The problem this site poses is one of mixed chemistry. An antibody has to cover greasy, aromatic and proline-rich patches while also answering charges of both signs, which sit close together on helices and on a loop. The target is an IclR family transcriptional regulator from Burkholderiales, a member of a family of bacterial DNA-binding proteins. The binder is an antibody Fv, a VH paired with a VL. Everything said here about structure or binding is a reasonable guess from a structure prediction model, and none of it has been measured.

Target: MAAEKTPSLPSHTKKTCELFRLLAGYDHVGLAPGEIAKALGVGAPWVSVNLPLLAELDFVERIPDTPRWRLGVTFIRIANTAFSANADAQGALQQRMRNMSTSF

Starting Fv: VH: QVQLVQSGAEVKKPGASVKVSCKASGYTFTMYDMHWVRQAPGQGLEYMGWIDPEDGKTNYAQKFQGRVTMTRDTSISTVYMEVRRLRSDDTAVYYCATISPFDDVWGQGTLVTVSS VL: DIVMTQSPSSLSASVGDRVTITCRASQNIYDGVHWYQHEPGKAPKLLIYANKPYQGGVTSRFSGSGSGTDFTLTISTLQPEDFATYYCLQGYSPVWTFGGGTKVDIK

Predicted complex (target, then binder):
Amino acid sequence: MAAEKTPSLPSHTKKTCELFRLLAGYDHVGLAPGEIAKALGVGAPWVSVNLPLLAELDFVERIPDTPRWRLGVTFIRIANTAFSANADAQGALQQRMRNMSTSF
Amino acid sequence: QVQLVQSGAEVKKPGASVKVSCKASGYTFTMYDMHWVRQAPGQGLEYMGWIDPEDGKTNYAQKFQGRVTMTRDTSISTVYMEVRRLRSDDTAVYYCATISPFDDVWGQGTLVTVSS
Amino acid sequence: DIVMTQSPSSLSASVGDRVTITCRASQNIYDGVHWYQHEPGKAPKLLIYANKPYQGGVTSRFSGSGSGTDFTLTISTLQPEDFATYYCLQGYSPVWTFGGGTKVDIK
């Protein structure tokens, strides 16, 4: 009733963001579906439905030969893209600062 | 509230088989893999393998390949571990466990004695 | 299977001592090490999972460190209840492996 009038992050979206942070902490070992459900405070259907869908977008992946999940390659690609963009921006800023020091 | 209850102690002769059960309660059975660990008298903990109760998929330590079979019955939330062609050095306490960062729960252990 | 070589196999210490136990993996397992405490007649007790404190609760005097192939369990101030056998366990590969164990005895 009252919650619909107060803007807040939808529960599903919040849990998805929490999932990514959770998996990052266990990325090389992975987490079983029940461990994920426990940590996020969600039911079994949430995990069984949503993780395969996120896997279609490579945001999560099932570790080969195990029932456990980890972060997908999309996070690595996003991080590398942002890092490259930041390095380029840093270089451009440094050039501007050198140019400004030549006024007069 | 999470509990793992194992079947009782067994005495077997060399060459026989033993099947130990592990009944889970207090959590969604199919959502956690189940691990099996044993400890022989005076020895350390030895990892045997795991089963995923959801689909029955298993993975066994190399030492146990070909002699161990793990199965489950989801209708009664129970995992079974069978060791075939028993030898005297299979005498040990056998444990089922969740081994989880949030719920580390172990069964009470099942003593299997193999003697002539 | 990945081999976990644990040392020492035993040690003697007094209440209040700082104790360190090491474990070496036969290949890079990143942070995929767990540490267990085991007392005779009791179920093993998880202390460290994936090189971080067990989330179900563990006293702050236990900590795990290292990465890659070399790992250390540290007990900062040994208590009477800490005299037990400690095991590392790798959970990186599909099949897990225990170290040989370290028995901590009262001096």
């Amino acid at each position: 009733m009252a919650a619909e009038k107060t803007p807040s992050l939808p529960s599903h979206t919040k849990k998805t963001c929490e999932l990514f942070r959770l998996l990052a902490g266990y990325d090389h070992v992975g987490l079983a579906p029940g461990e994920i459900a426990k940590a996020l405070g969600v039911g079994a259907p949430w995990v069984s439905v949503n993780l395969p869908l996120l896997a279609e977008l490579d945001f999560v992946e099932r570790i080969p030969d195990t029932p456990r999940w980890r972060l997908g390659v999309t996070f690595i690609r996003i991080a590398n893209t942002a890092f490259s963009a930041n390095a380029d921006a840093q270089g451009a800023l440094q050039q501007r600062m050198r140019n400004m020091s030549t006024s007069f | 509230q999470v509990q793992l209850v194992q079947s009782g102690a067994e005495v077997k002769k060399p060459g026989a088989s033993v099947k130990v059960s592990c009944k889970a309660s207090g959590y969604t059975f199919t959502m956690y893999d189940m691990h099996w660990v044993r400890q022989a008298p005076g020895q350390g903990l030895e990892y045997m393998g795991w089963i995923d109760p959801e689909d029955g998929k298993t993975n066994y330590a190399q030492k146990f390949q070909g002699r161990v079979t793990m199965t489950r019955d989801t209708s009664i939330s129970t995992v079974y571990m069978e060791v075939r062609r028993l030898r005297s050095d299979d005498t040990a306490v056998y444990y089922c466990a969740t081994i989880s960062p949030f719920d580390d729960v172990w069964g009470q252990g099942t003593l299997v004695t193999v003697s002539s | 299977d990945i081999v976990m070589t644990q040392s020492p196999s035993s040690l003697s210490a007094s209440v209040g001592d700082r104790v360190t136990i090491t474990c070496r993996a036969s290949q890079n397992i990143y942070d995929g090490v767990h540490w267990y405490q085991h007392e005779p007649g009791k179920a093993p007790k998880l202390l460290i999972y994936a090189n971080k404190p067990y989330q179900g609760g563990v006293t702050s005097r236990f900590s795990g460190s290292g990465s890659g192939t070399d790992f250390t369990l540290t007990i900062s101030t040994l208590q009477p209840e800490d005299f037990a056998t400690y095991y590392c366990l790798q959970g990186y590969s599909p099949v897990w492996t225990f170290g040989g164990g370290t028995k901590v005895d009262i001096k």

Residues are numbered sequentially along each chain. On the target, Y26, H28 and V29 face mostly the VL. E35 and K38 face the third heavy-chain loop, CDR-H3. The loop from P64 to R68 lies against both chains. In the starting model, VH W50 covers D65, T66 and P67, VH D103 pairs with K38, and VL K52 reaches the backbone of G25. Each step below tests one or two swaps on the best design so far, called the parent.

The first step makes two swaps in the VH, D33E in CDR-H1 and E54K in CDR-H2. D33E/E54K is predicted to be beneficial to binding, and it becomes the new parent. D33 forms a salt bridge with target R68 and rests on P67, but its negative charge also sits near that of E35. E33 keeps the salt bridge and the P67 contact, and the clash of like charges is no longer seen. Easing that repulsion may be what helps, though position 54 has no steady target contact before or after, and the two swaps were not separated.

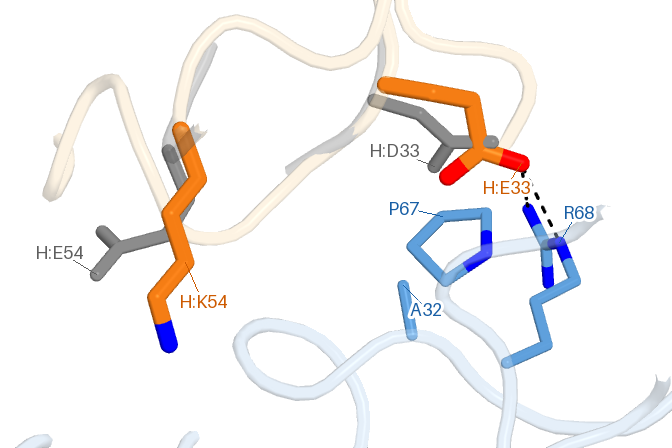
VH D33E and E54K, with the old side chains in gray, the new ones in orange and target residues A32, P67 and R68 in blue. Each close-up shows one of several predicted models, with close polar atoms joined by dashes; the text goes by what most predictions agree on, which may be fewer bonds.

The next step pairs VH H35W in CDR-H1 with VL G32M in CDR-L1. H35W/G32M is expected to make the Fv bind the target much worse, so the parent stays. Both old residues are marginal at the interface: H35 only grazes R68, and G32 only grazes V29. Each swap puts a much larger side chain into a spot that had little contact, and crowding is a plausible cause. The model offers no arrangement worth trusting, so the new contacts can't be read.

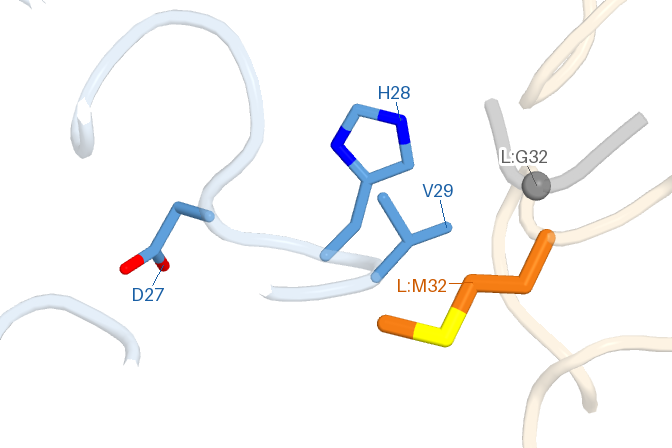
VL G32M beside target residues D27, H28 and V29.

Now two VL residues change together, Y30T in CDR-L1 and K52Y in CDR-L2. The predicted binding outlook for Y30T/K52Y is strongly negative, and the parent is kept. Y30 lays its ring against target H28, while K52 hydrogen-bonds to the backbone of G25 and lies along Y26. Threonine has no ring and tyrosine has no positive charge, so both contacts may suffer. The variant's own pose is too uncertain to show which loss matters more.

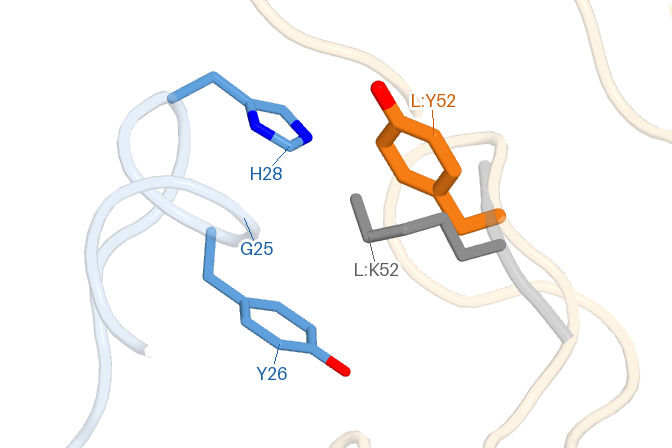
VL K52Y beside target residues G25, Y26 and H28.

The following step combines VH D103V in CDR-H3 with VL G91L in CDR-L3. D103V/G91L is predicted to be severely detrimental to binding, and the parent stands. D103 holds a salt bridge with target K38, which an uncharged valine cannot make. That probably contributes, but G91, which has only a slight touch on V29, also gains a bulky side chain. With no reliable pose, the blame can't be divided.

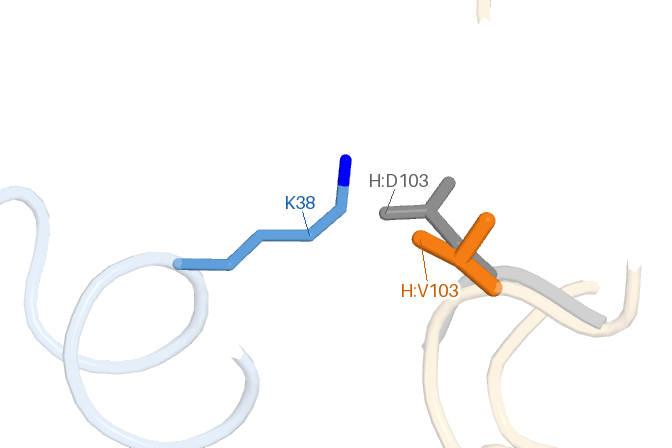
VH D103V beside target residue K38.

Two more VL swaps come next, A50P in CDR-L2 and P94V in CDR-L3. A50P/P94V is modelled as making the Fv bind the target far worse, and the parent is unchanged. A50 is a small residue against Y26 and V29, and P94 sits on D65 and T66. Valine is still greasy, so loss of polarity match is not an obvious explanation. Proline at 50 could disturb the local backbone, but the prediction is too unsure of the complex to confirm it.

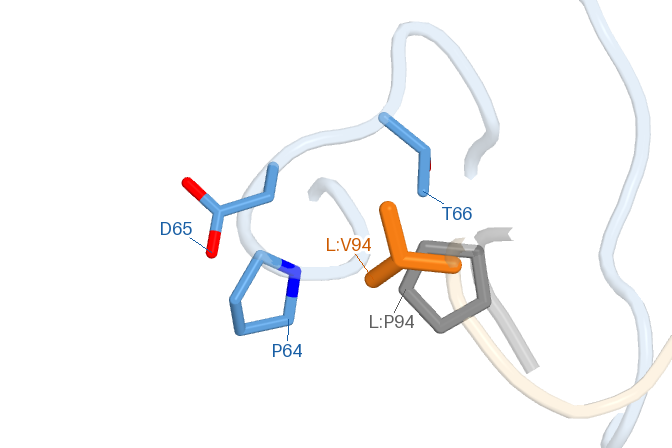
VL P94V beside target residues P64, D65 and T66.

Attention returns to the VH with W50L in CDR-H2 and P101Y in CDR-H3. The predicted outlook for W50L/P101Y is negative, and the parent carries on. W50 covers D65, T66 and P67, whereas L50 has no steady contact with the target at all. Y101 does gain hydrogen bonds, one to Y26 and one from its own backbone to E35, but S100 loses its hydrogen bond to E35 and F102 leaves Y26. Losing the broad tryptophan surface is a likely part of the cost.

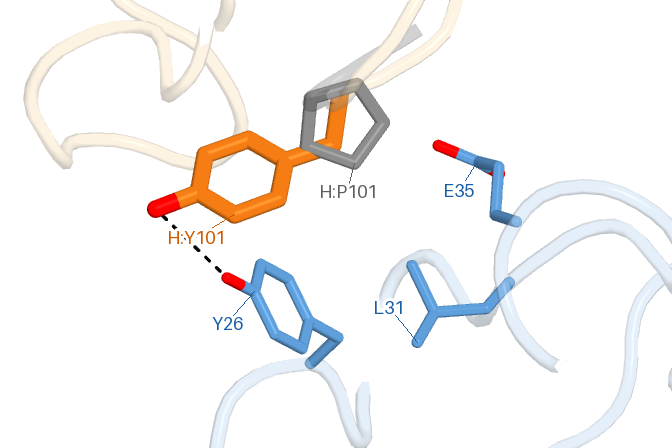
VH P101Y beside target residues Y26, L31 and E35.

In the VL, the framework swap Y49Q is now tested with P94E in CDR-L3. Y49Q/P94E is predicted to be highly detrimental to binding, so the parent remains. Y49 lies against Y26 and hydrogen-bonds to R68, and P94 touches D65 and T66. Glutamate at 94 would bring a negative charge towards the negative D65, a probable source of repulsion. The new complex is not predicted with confidence, and glutamine's share is unknown.

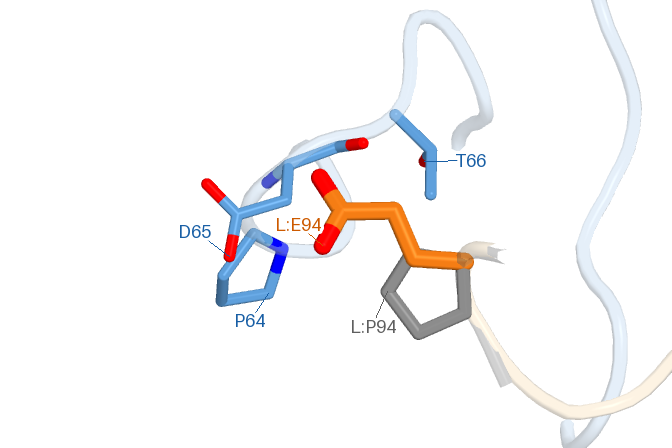
VL P94E, laid onto the earlier design's pose, beside target residues P64, D65 and T66.

Position 49 changes again, this time as Y49I together with K52R, both in the VL. Y49I/K52R is computed to make the Fv bind the target far worse, and the parent holds. Isoleucine has neither the ring that rests on Y26 nor a group to hydrogen-bond with R68, which may explain some of the drop. Arginine keeps the positive charge of K52, so charge loss is no explanation there. Once more the pose is too doubtful to say more.

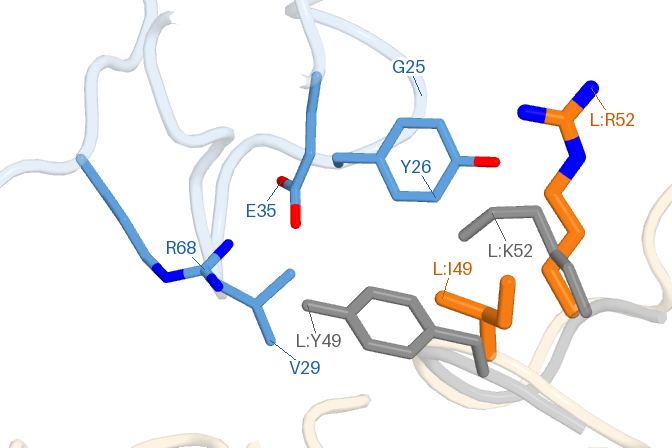
VL Y49I and K52R, laid onto the earlier design's pose, beside target residues G25, Y26, V29, E35 and R68.

The next pair is VH K54L in CDR-H2 and VL Y92S in CDR-L3. For K54L/Y92S the predicted outlook is neutral, and the parent is retained. Position 54 still has no steady target contact. At 92, the tyrosine's packing on H28 gives way to a serine hydrogen bond to the same histidine, and VL Y49 picks up contact with V29. One kind of contact seems to stand in for the other.

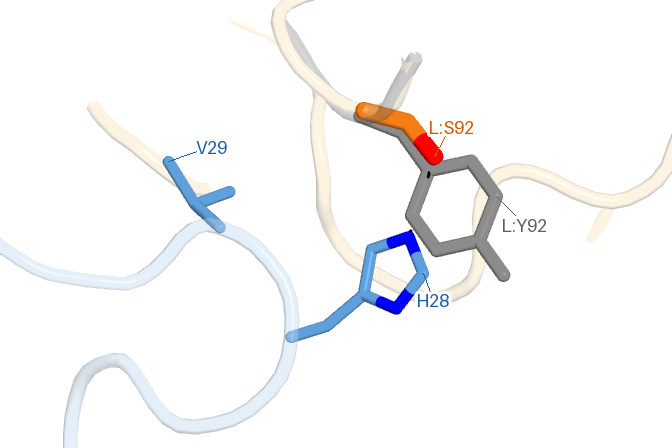
VL Y92S beside target residues H28 and V29.

A single swap follows, VH S100A in CDR-H3. S100A is predicted to be detrimental to binding, so the parent stays in place. S100 hydrogen-bonds to target E35 and also packs on it. A100 keeps the packing but has no hydroxyl, so the hydrogen bond goes. Since nothing else was changed, that loss is the likeliest reason, even though F102 gains a contact with L22.

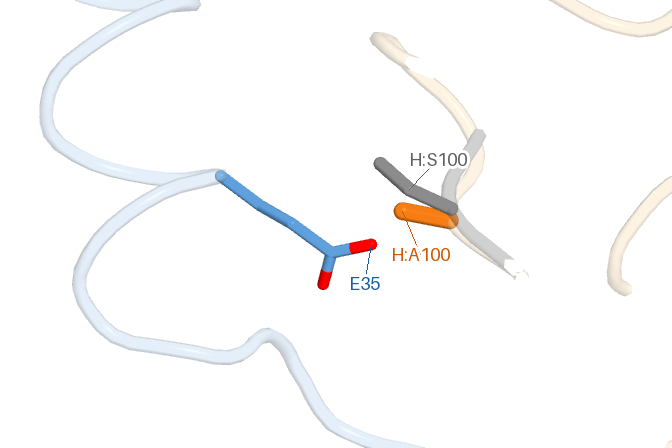
VH S100A beside target residue E35.

Another lone swap is VH M31T in CDR-H1. M31T is expected to make the Fv bind the target worse, and the parent is kept. M31 packs on P33, G34 and A44, and its backbone hydrogen-bonds to the backbone of G34. T31 keeps the backbone bond but touches only P33 with its side chain. The shorter, more polar residue probably covers this greasy patch less well. VH N59 also loses its hydrogen bond to the backbone of D65.

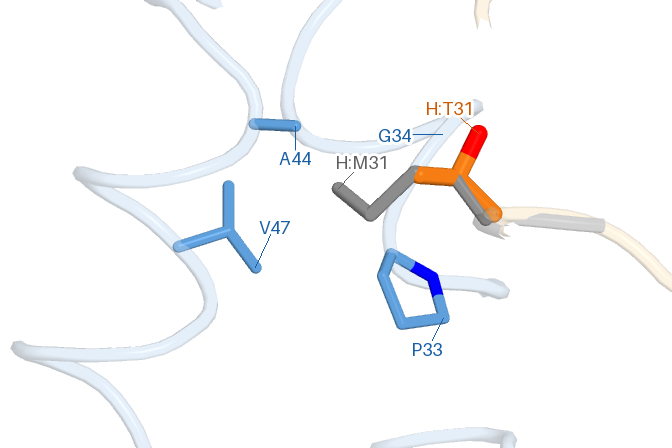
VH M31T beside target residues P33, G34, A44 and V47.

CDR-H1 changes twice more with T28N and Y32V in the VH. The predicted outlook for T28N/Y32V is positive, and this becomes the new parent. Y32 hydrogen-bonds to the backbone of G34 and packs on G34 and E35, while V32 packs on G34 alone. Position 28 barely meets A44 either way. On these contacts the swap looks like a loss. F102 and D103 do gain packing on K38, which may compensate, but the contacts don't fully explain the gain.

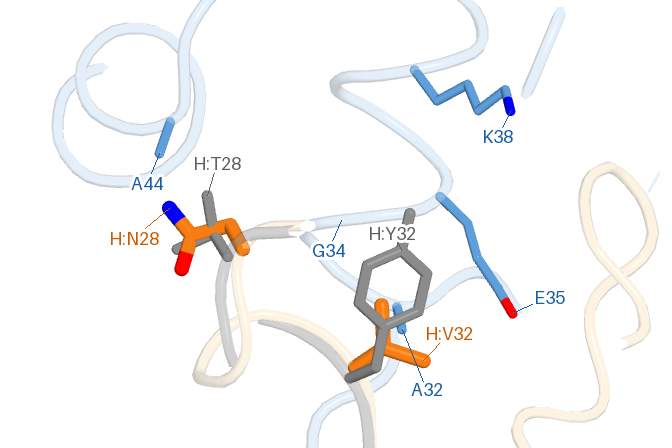
VH T28N and Y32V beside target residues A32, G34, E35, K38 and A44.

CDR-H3 is next, with S100E and P101F in the VH. S100E/P101F is predicted to be detrimental to binding, and the parent goes forward unchanged. F101 reaches more of the target than P101 did, adding L22 and A39 to Y26, L31 and E35. E100, however, gives up the serine's hydrogen bond and places a negative charge beside the negative E35. That repulsion may outweigh the extra greasy contact.

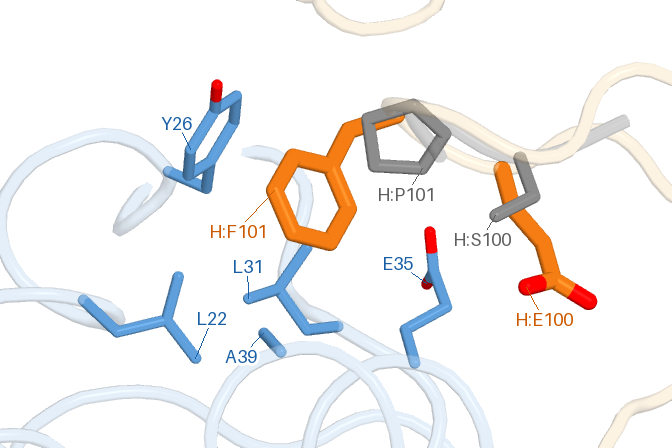
VH S100E and P101F beside target residues L22, Y26, L31, E35 and A39.

VL position 32 is revisited with one small swap, G32A in CDR-L1. G32A is modelled as making the Fv bind the target better, and it becomes the new parent. G32 only brushes V29, whereas A32 packs on H28, and VL H34 and Y49 both gain contact with V29. A single added methyl group seems enough to fill a little space here.

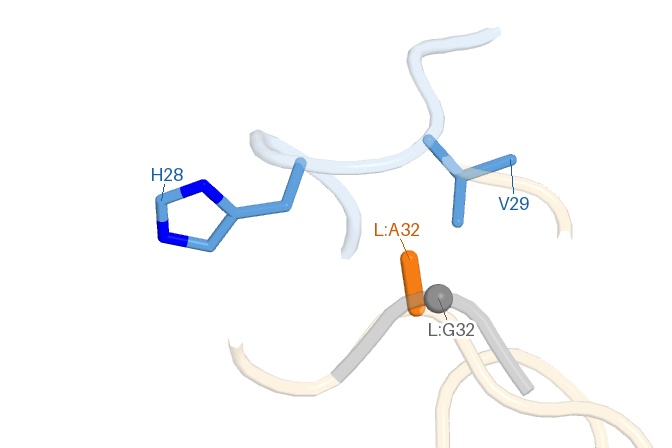
VL G32A beside target residues H28 and V29.

The last step joins VH I99H in CDR-H3 with VL Y30S in CDR-L1. The predicted outlook for I99H/Y30S is strongly negative, and the parent is not replaced. Position 99 only skims E35 and R68 with either residue. Y30 packs on H28, but S30 hardly reaches it, and A32 loses its own contact with H28. The missing aromatic ring is a reasonable suspect, though the histidine may contribute too.

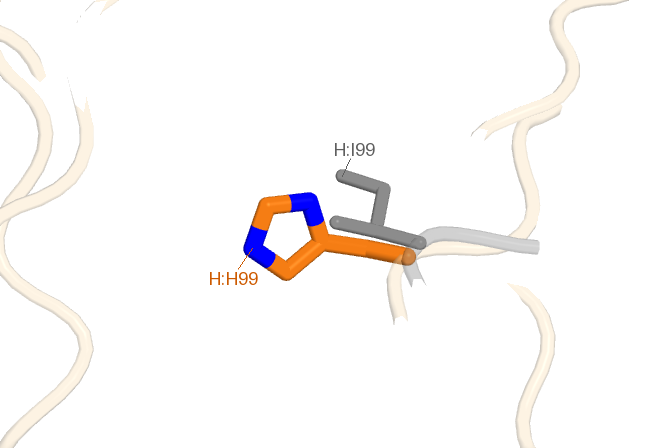
VH I99H, with no target residue close enough to be drawn.

The best design overall is therefore the one carrying VH T28N, Y32V, D33E and E54K with VL G32A. It is predicted to be far better than the start, with moderate confidence in its interface.

Final Fv: VH: QVQLVQSGAEVKKPGASVKVSCKASGYNFTMVEMHWVRQAPGQGLEYMGWIDPKDGKTNYAQKFQGRVTMTRDTSISTVYMEVRRLRSDDTAVYYCATISPFDDVWGQGTLVTVSS VL: DIVMTQSPSSLSASVGDRVTITCRASQNIYDAVHWYQHEPGKAPKLLIYANKPYQGGVTSRFSGSGSGTDFTLTISTLQPEDFATYYCLQGYSPVWTFGGGTKVDIK

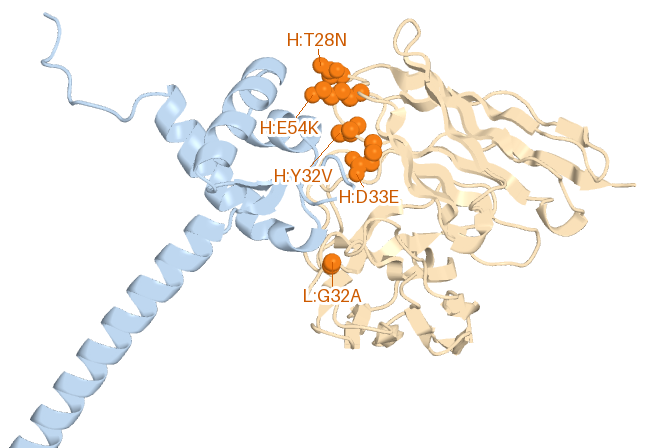
The whole final complex, with the target in pale blue, the binder in pale orange and the side chains that differ from the start as orange spheres.

What does this target want from a binder? The predictions favor a VH that matches charge carefully. An acid at 33 can pair with R68, and glutamate does so without crowding E35. An acid at 103 suits K38, although its replacement was tested only alongside another swap. Position 100 wants a small hydrogen-bonding residue such as serine: alanine loses the bond to E35, and glutamate, tested with a partner, adds like charge. A long, greasy side chain at 31 suits P33, G34 and A44, and a broad aromatic at 50 appears to suit the D65 to P67 loop. Proline at 101 remains the best choice seen, but both alternatives were tested in pairs.

On the VL, the predictions favor keeping Y30 against H28, Y49 against Y26, K52 near G25 and P94 on D65 and T66, with the caution that every swap at these positions came with another. Position 92 seems more tolerant, as serine can replace tyrosine there. Position 32 favors a small alanine, while the bulky methionine fared badly in a pair. The things to avoid are negative charge near E35 or D65, oversized side chains in tight spots, and giving up aromatic cover without something to replace it.